Designing a nanobody against a UbiC transcription regulator-associated domain

Our target, from an Actinomycetes UbiC transcription regulator-associated domain-containing protein: MLRVTRVRLVEAEPIAIERLELPAALMPGLRPADMETGNFYQLLRERHDIHVAEATQTLEPSVTDPEQADLLDVPPYFPIMCVERTTQDTAGRTIEHARSVYRGDRYRITSKLHFDHTSG

Our starting nanobody: QVQLVESGGGLVQAGGSLRLACIASGRASGLLLNAWFRQAPGKEREFVAAIDRIGEETYYGESVKGRFTISRDNAKNTVYLQMNRLKPEDTAVYFCAASNDSWFDPTYPEDYRFWGQGTQVTVSS

Folding the sequences together gives this model.
Amino acid sequence: MLRVTRVRLVEAEPIAIERLELPAALMPGLRPADMETGNFYQLLRERHDIHVAEATQTLEPSVTDPEQADLLDVPPYFPIMCVERTTQDTAGRTIEHARSVYRGDRYRITSKLHFDHTSG
Amino acid sequence: QVQLVESGGGLVQAGGSLRLACIASGRASGLLLNAWFRQAPGKEREFVAAIDRIGEETYYGESVKGRFTISRDNAKNTVYLQMNRLKPEDTAVYFCAASNDSWFDPTYPEDYRFWGQGTQVTVSS
């Protein structure tokens, strides 16, 4: 099991702490750059023939503990959003456990809701 | 903006000691992995040591294990490399490096985002 921790920076400002656990045997040769936002699951499909099937994600507001406050350079008990995700492939294998903490003032979820009208 | 500045290099006789310092300025709070690399003339950059803020782990290249010690002073945003029992083979420019990633193999220079300018260490026989 491969463990990676990343402090995500925007213009040198820390905005998130990301902790990932990955099955290294399924995805040999991974480098830090491979896990940049927007490309990781495509890379798994193309390079390792891993096809993501589903993920469960939980979001929970909280406040920083001392280590998080220090890493994010924020005051104690600063608002954060805790995001936990577990992802499985089409074979039922867990391919990612991710636990992330975002500054509460730098995290937004936008959902588009569709409401079907069924006649008949 | 993070800047890294090395100090403590110089000329020393074989068997002697030097202590290098790497001082981080700017927003250094997000740096998780700090390392030293060295480069002798005509050679590729070689991993020397790393210290991981997560778990407080230290790593050493085989050629320096037992002789060099890496340490960190968080209050001063400074990483030190204590170099004991120096040999002529340790002669090189020493670079400090840092990353906002904690990665399972700290030995690849291309995985580090921030670099100092280097400090010369010369060990005479």

The site centers on a target strand running from Leu2 to Leu9. To one side lie Leu30, Arg31, Pro32, Met35 and Glu36; to the other, Glu67, Asp70 and Leu71. The nanobody's CDR3 makes backbone hydrogen bonds with the strand, while CDR1 and CDR2 add nonpolar contacts and salt bridges. Numbering is sequential along each chain, with no antibody scheme.

Every structure and verdict here comes from computation, and no affinity has been measured. We compare each mutant with the baseline, the best design so far, beginning with the starting nanobody.

Mutant 1. L32S, N100K, S102G and E110D together are predicted to be strongly deleterious. In the baseline, nanobody Leu32, Asn100 and Ser102 all lie against the target strand, and Glu110 pairs with target Arg31. The mutant has no reliable placement, so we have no new contacts to examine and cannot single out a cause.

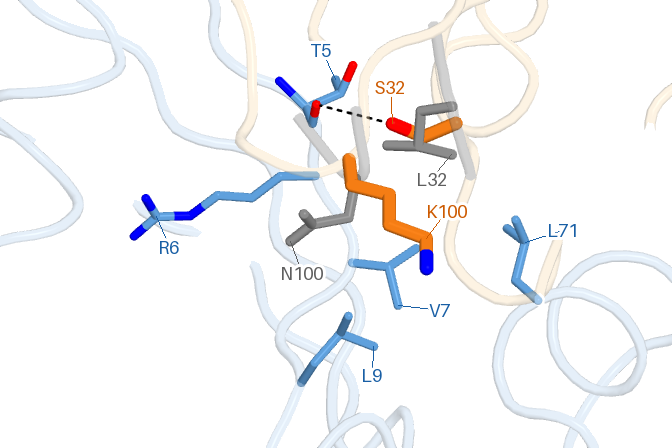
L32S and N100K near target Thr5, Arg6, Val7 and Leu9, with old side chains in gray, new ones in orange and target residues in blue. In every panel, a dashed line is a polar contact in that particular model; the text counts only contacts that most of the models share.

Mutant 2. D111Y ranks far lower. Nanobody Asp111, in CDR3, forms a salt bridge with target Arg31 and touches Pro32. With tyrosine there, the complex can no longer be modelled with confidence. Trading a compact acid for a bulky neutral ring probably removes an important electrostatic anchor.

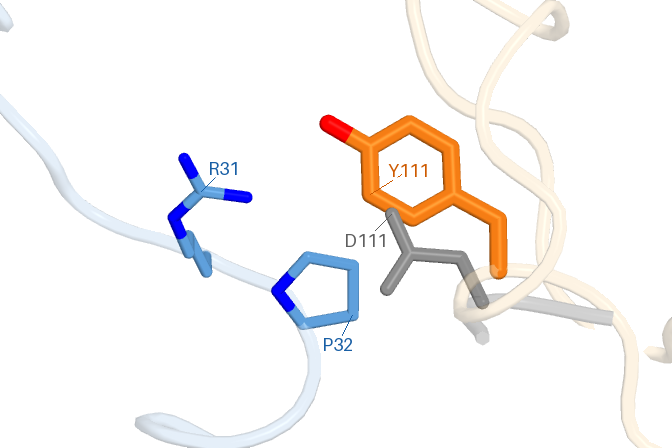
D111Y beside target Arg31 and Pro32.

Mutant 3. W103V is predicted to be strongly deleterious. The nanobody's Trp103 nestles among target Val4, Leu30, Arg31, Pro32 and Met35, whereas valine makes no lasting contact. New contacts from CDR1's Arg27 to target Ala12 and Pro14 do not compensate. Valine is hydrophobic too, but seems too small for this pocket.

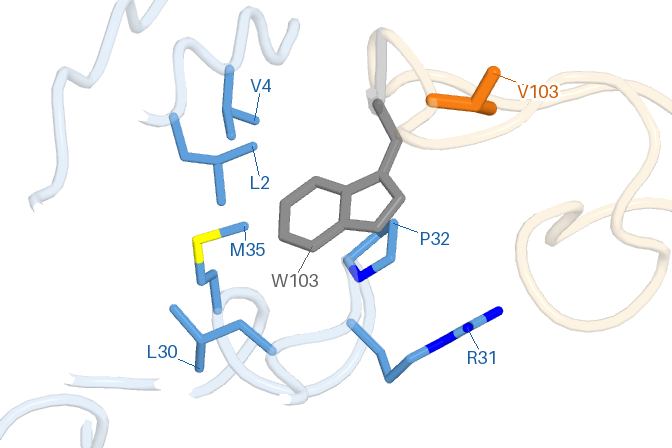
W103V among target Val4, Leu30, Arg31, Pro32 and Met35.

Mutant 4. W103I with D111E ranks far below the baseline, and no dependable binding mode emerges. Isoleucine offers the pocket much less surface than tryptophan, while glutamate keeps the charge facing target Arg31 but lengthens its reach. Either could matter, and this pair does not separate them.

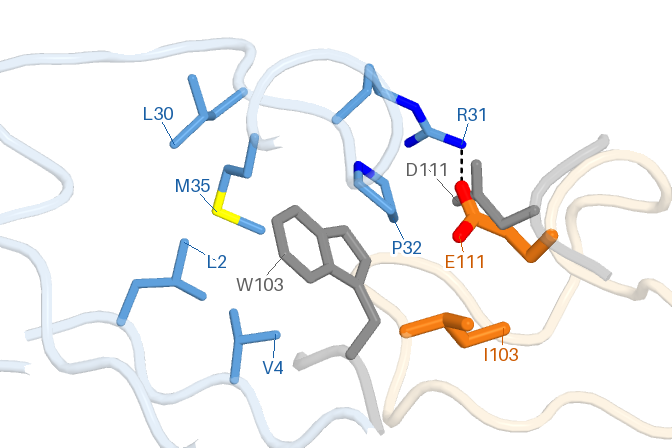
W103I and D111E with target Val4, Leu30, Arg31, Pro32 and Met35.

Mutant 5. G30Y, I54Q, N100Y and D101L are predicted to be neutral overall. Where nanobody Gly30 only grazed the target, tyrosine rests on Val7, Leu9 and Pro14. Gln54 exchanges contact with target Thr5 for a hydrogen bond to Glu67. Tyr100 keeps the backbone pairing with target Val7 but loses asparagine's additional hydrogen bond. Leu101 gives up the salt bridge to target Arg6, lying against it and Pro32 instead. Gains and losses may cancel, and the baseline stands.

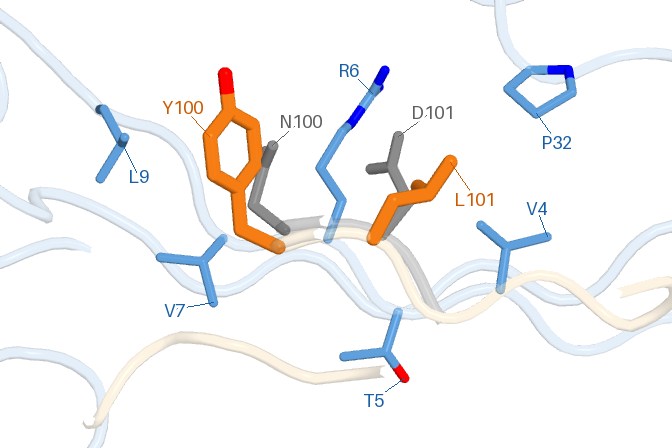
N100Y and D101L alongside target Arg6, Val7, Leu9 and Pro32.

Mutant 6. N100H ranks higher and becomes the baseline. Histidine preserves the backbone pairing with target Val7 and the contact with Leu9, but drops asparagine's other interactions with Val7. Nanobody Glu110 also loses its salt bridge to target Arg31. A ring may suit Leu9 better, but the contacts do not explain the gain.

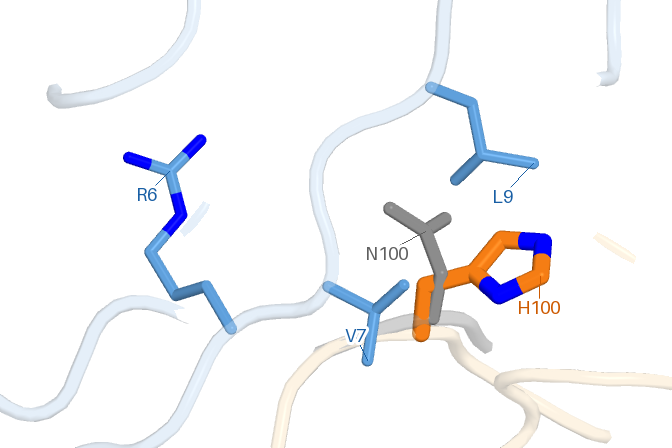
N100H next to target Arg6, Val7 and Leu9.

Mutant 7. G30S, H100Y, D101I and F104Y are predicted to be beneficial, and we carry them all forward. Nanobody Ser30 touches target Val7 and hydrogen-bonds to the Leu71 backbone, which glycine only brushed. Tyr100 keeps histidine's contacts. Asp101 had paired with target Arg6 but also sat near the acidic Glu36; isoleucine sheds both attraction and repulsion while staying against Arg6 and Pro32. Tyr104 retains target Leu2 but loses Val4. The added hydrogen bond and the relieved repulsion are plausible contributors, though neither is isolated.

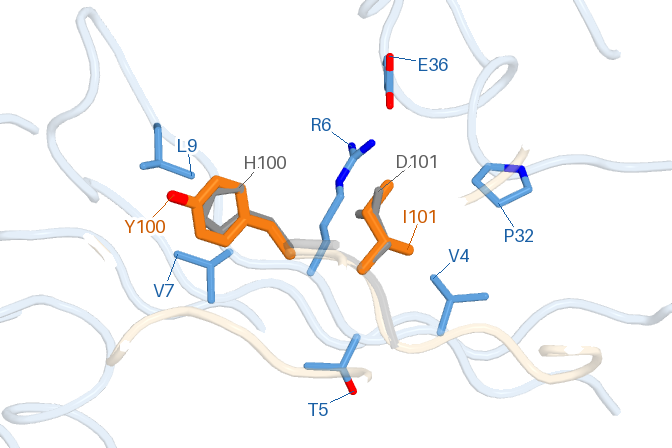
D101I and H100Y with target Arg6, Val7, Leu9, Pro32 and Glu36.

Mutant 8. S29N with S102A ranks higher, giving us a new baseline. Nanobody Ser29 had hydrogen-bonded to the backbone of target Asp70; asparagine both hydrogen-bonds to that residue and lies against it. Ala102 loses serine's packing with target Thr5 but keeps the backbone hydrogen bond. Nearby, nanobody Tyr104 now reaches target Val4 and Ala24. The benefit could come from either loop.

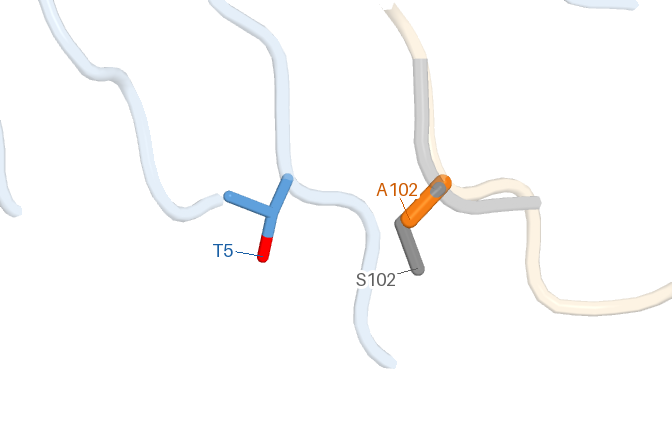
S102A opposite target Thr5.

Mutant 9. R53H, Y100L, W103L and Y104L are predicted to be strongly deleterious. In CDR2, Arg53's salt bridges to target Glu67 and Asp70 give way to a hydrogen bond with Glu67. Leu100 preserves tyrosine's contacts, but Leu103 touches only target Pro32 and Leu104 disengages. Nanobody Asn29 also loses its hydrogen bond to target Asp70. Both flanks of the site thus lose interactions, which likely accounts for the drop.

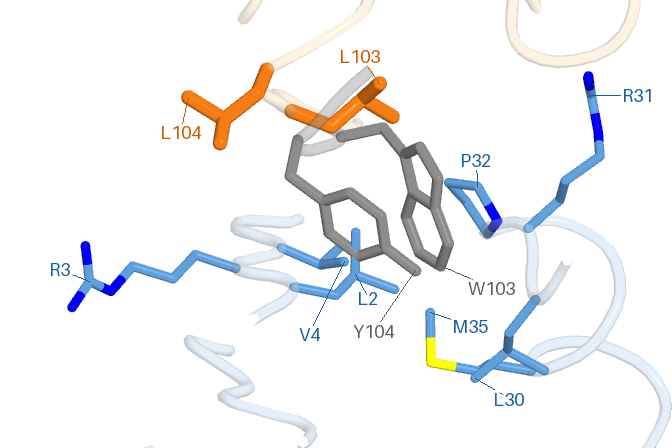
W103L and Y104L near target Leu2, Val4, Leu30, Pro32 and Met35.

Mutant 10. L32E ranks far lower. The nanobody's Leu32, in CDR1, lies against target Thr5, Arg6, Val7 and Leu71, and the glutamate mutant cannot be placed reliably. Although Arg6 is close, the likely problem is burying a carboxylate against nonpolar surface, where little replaces its lost water.

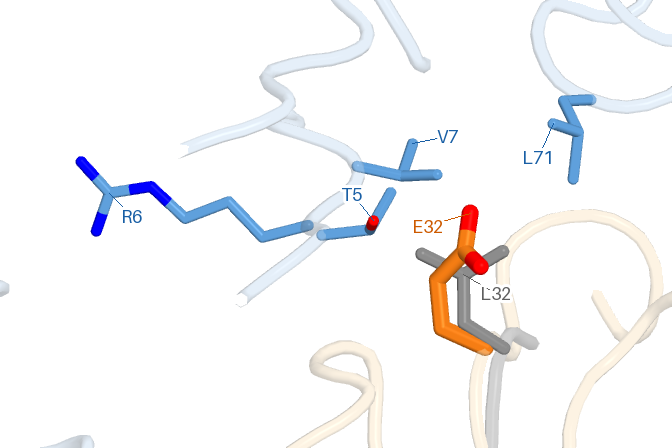
L32E, with the mutant laid onto the baseline's pose, beside target Thr5, Arg6, Val7 and Leu71.

Mutant 11. S30G, Y100V, Y104I and Y108F fall far below the baseline in rank. Nanobody Gly30 loses the hydrogen bond to target Leu71, and Ile104 reaches Leu2 but no longer Val4 or Ala24. Val100 and Phe108 keep their predecessors' partners. Elsewhere, nanobody Arg27 gains a salt bridge to target Glu13, while Arg53 loses its bridge to Glu67. Several losses may be adding up.

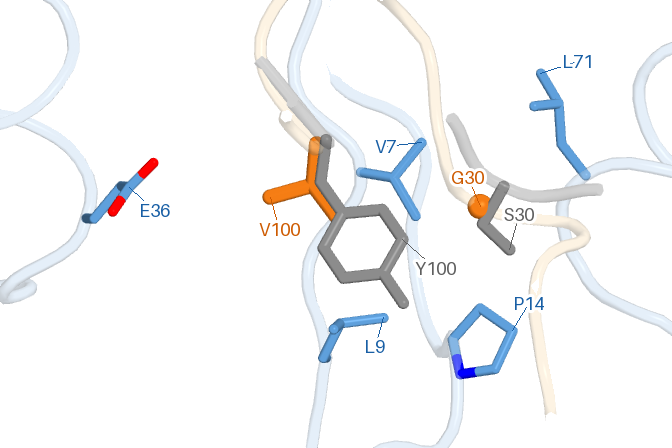
Y100V and S30G with target Val7, Leu9, Pro14 and Leu71.

Mutant 12. Y100F with D111W is predicted to be strongly deleterious. Phenylalanine preserves the contacts with target Val7 and Leu9. Tryptophan touches target Arg31 and Pro32 but cannot form the salt bridge. Nanobody Tyr104 also leaves target Val4 and Ala24, and Tyr108 leaves Arg31. Given D111Y, losing the aspartate is the likelier cause.

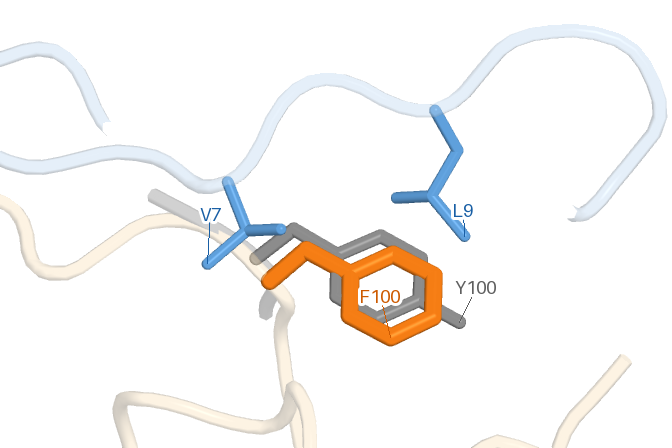
Y100F beside target Val7 and Leu9.

Mutant 13. Y100K with D105T ranks far lower and yields no trustworthy complex. Nanobody Tyr100 had lain against target Leu9, while Asp105 only skimmed Arg31. Both mutants carrying Lys100 lose their placement, suggesting that charge is unwelcome there, although lysine is never tested alone.

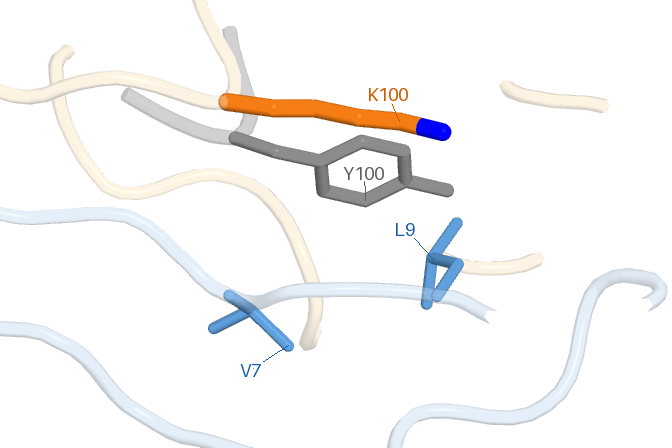
Y100K near target Val7 and Leu9.

Mutant 14. N29R, G55Y, Y100V and W103I are predicted to be strongly deleterious. Nanobody Arg29 replaces a hydrogen bond with salt bridges to target Asp70 and Asp73, and Tyr55 reaches Arg3 and Thr5, where glycine had no stable contact. However, Val100 loses target Leu9, and Ile103 touches Leu2, Val4 and Pro32 while missing Leu30, Arg31 and Met35. New peripheral contacts apparently cannot offset weaker CDR3 packing.

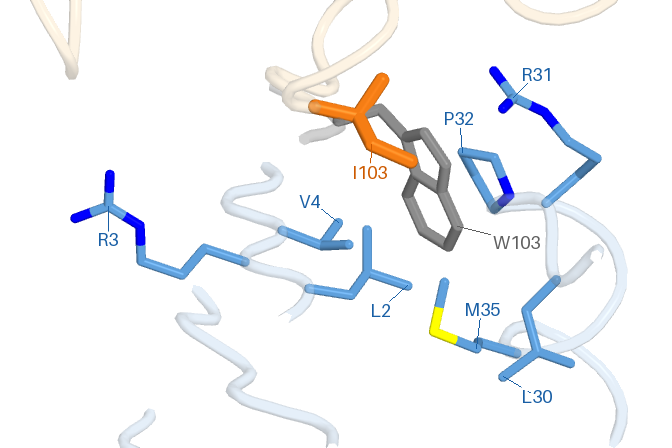
W103I among target Leu2, Val4, Leu30, Pro32 and Met35.

Mutant 15. R53N with D105R ranks lower. Nanobody Asn53 hydrogen-bonds to target Glu67, but arginine's salt bridges and its contact with Leu71 are gone. Arg105 makes no persistent contact, where aspartate had a marginal one with target Arg31. Nanobody Ile54 and Tyr104 lose contacts too. Removing positive charge from beside target Glu67 and Asp70 is a plausible explanation.

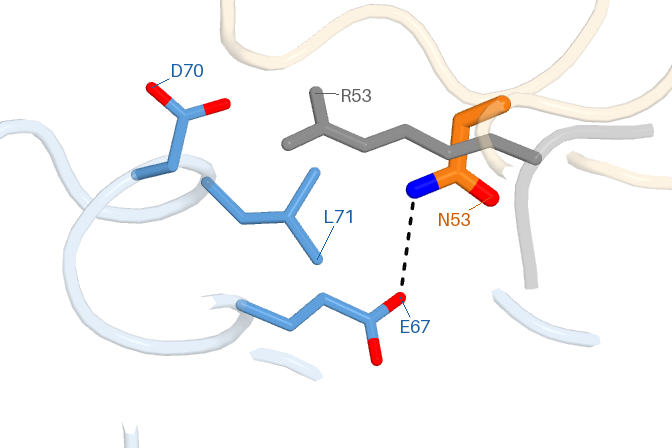
R53N facing target Glu67, Asp70 and Leu71.

Mutant 16. I54H is predicted to be neutral, so we keep isoleucine. This CDR2 position exchanges contact with target Thr5 for a hydrogen bond to Glu67, as glutamine did, and nanobody Glu110 regains its salt bridge with target Arg31. The position seems to accept either kind of interaction.

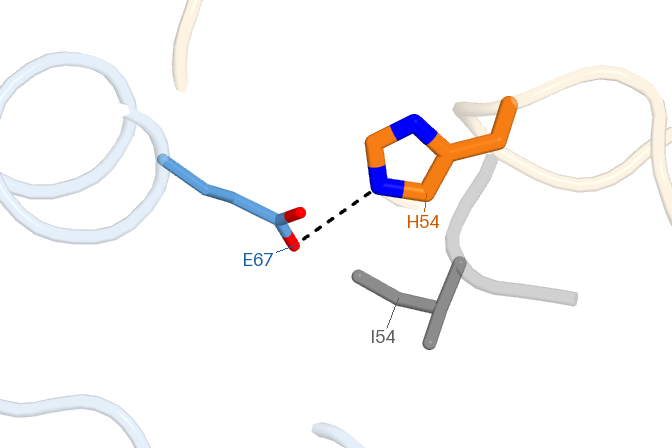
I54H near target Glu67, with the old binder laid onto the new pose.

Mutant 17. R27G, N29A, L31D and Y108D rank far lower, with no convincing placement. Glycine removes the side chain that touched target Pro14 and paired with Asp73, and alanine removes the amide next to Asp70. Aspartates replace nanobody Leu31, which grazed target Leu71, and Tyr108, which lay against Arg31. We cannot apportion the damage.

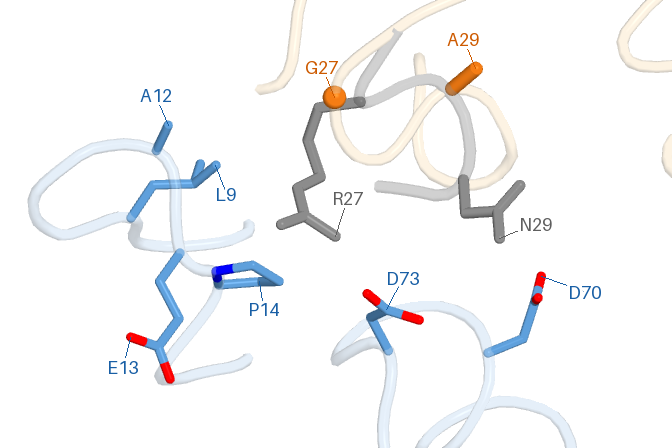
R27G and N29A, with the mutant laid onto the baseline's pose, near target Ala12, Pro14, Asp70 and Asp73.

Mutant 18. S30G with A102V is predicted to be deleterious. Nanobody Gly30 again forfeits the hydrogen bond to target Leu71. Val102 keeps the backbone bond to target Thr5, but Tyr104 slips off Val4 and Ala24, and Asn29 loses its packing with Asp70. The branched valine may nudge CDR3, though the missing serine could matter as much.

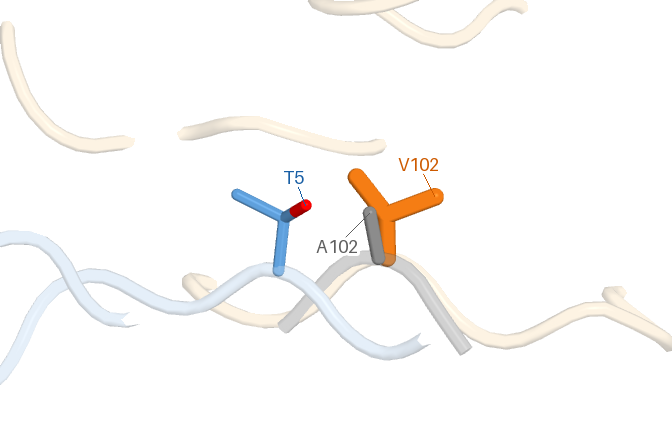
A102V opposite target Thr5.

The best design is therefore mutant 8. It carries S29N, G30S, N100Y, D101I, S102A and F104Y, ranks far above the start, and has a confidently predicted interface.

Its sequence is: QVQLVESGGGLVQAGGSLRLACIASGRANSLLLNAWFRQAPGKEREFVAAIDRIGEETYYGESVKGRFTISRDNAKNTVYLQMNRLKPEDTAVYFCAASYIAWYDPTYPEDYRFWGQGTQVTVSS

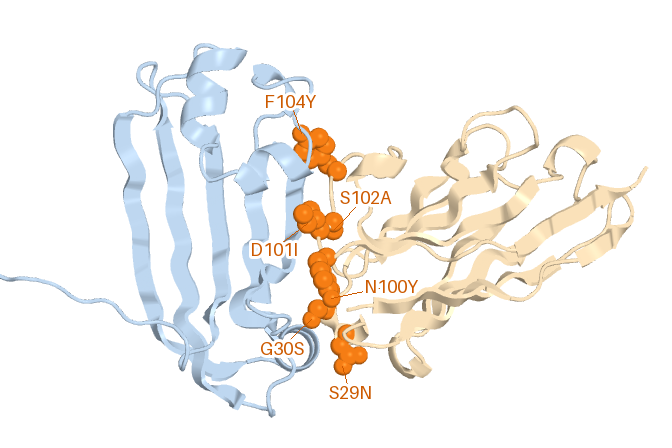
The final complex, with the target in pale blue, the nanobody in pale orange and side chains that differ from the start as orange spheres.

So what does this target want? The predictions favor a CDR3 that pairs with the backbone of target Thr5 and Val7 through nanobody positions 102 and 100. They favor a ring, histidine or tyrosine, at 100, an uncharged side chain at 101, a small one at 102 and tyrosine at 104, although most of those choices are tested only in combination.

The clearest evidence, from single mutations, is for nanobody Trp103 in the pocket by target Leu30, Pro32 and Met35, Asp111 against target Arg31, and Leu32 against the strand. Around target Glu67, Asp70, Leu71 and Asp73, the predictions lean toward nanobody arginines at 27 and 53 and hydrogen-bonding residues at 29 and 30. Position 54 is more forgiving.

The models argue against shrinking the nanobody's Trp103, putting an aromatic ring in place of Asp111, or introducing an acid at 32. With less certainty, they also disfavor lysine at 100 and loss of the positive charge at 53.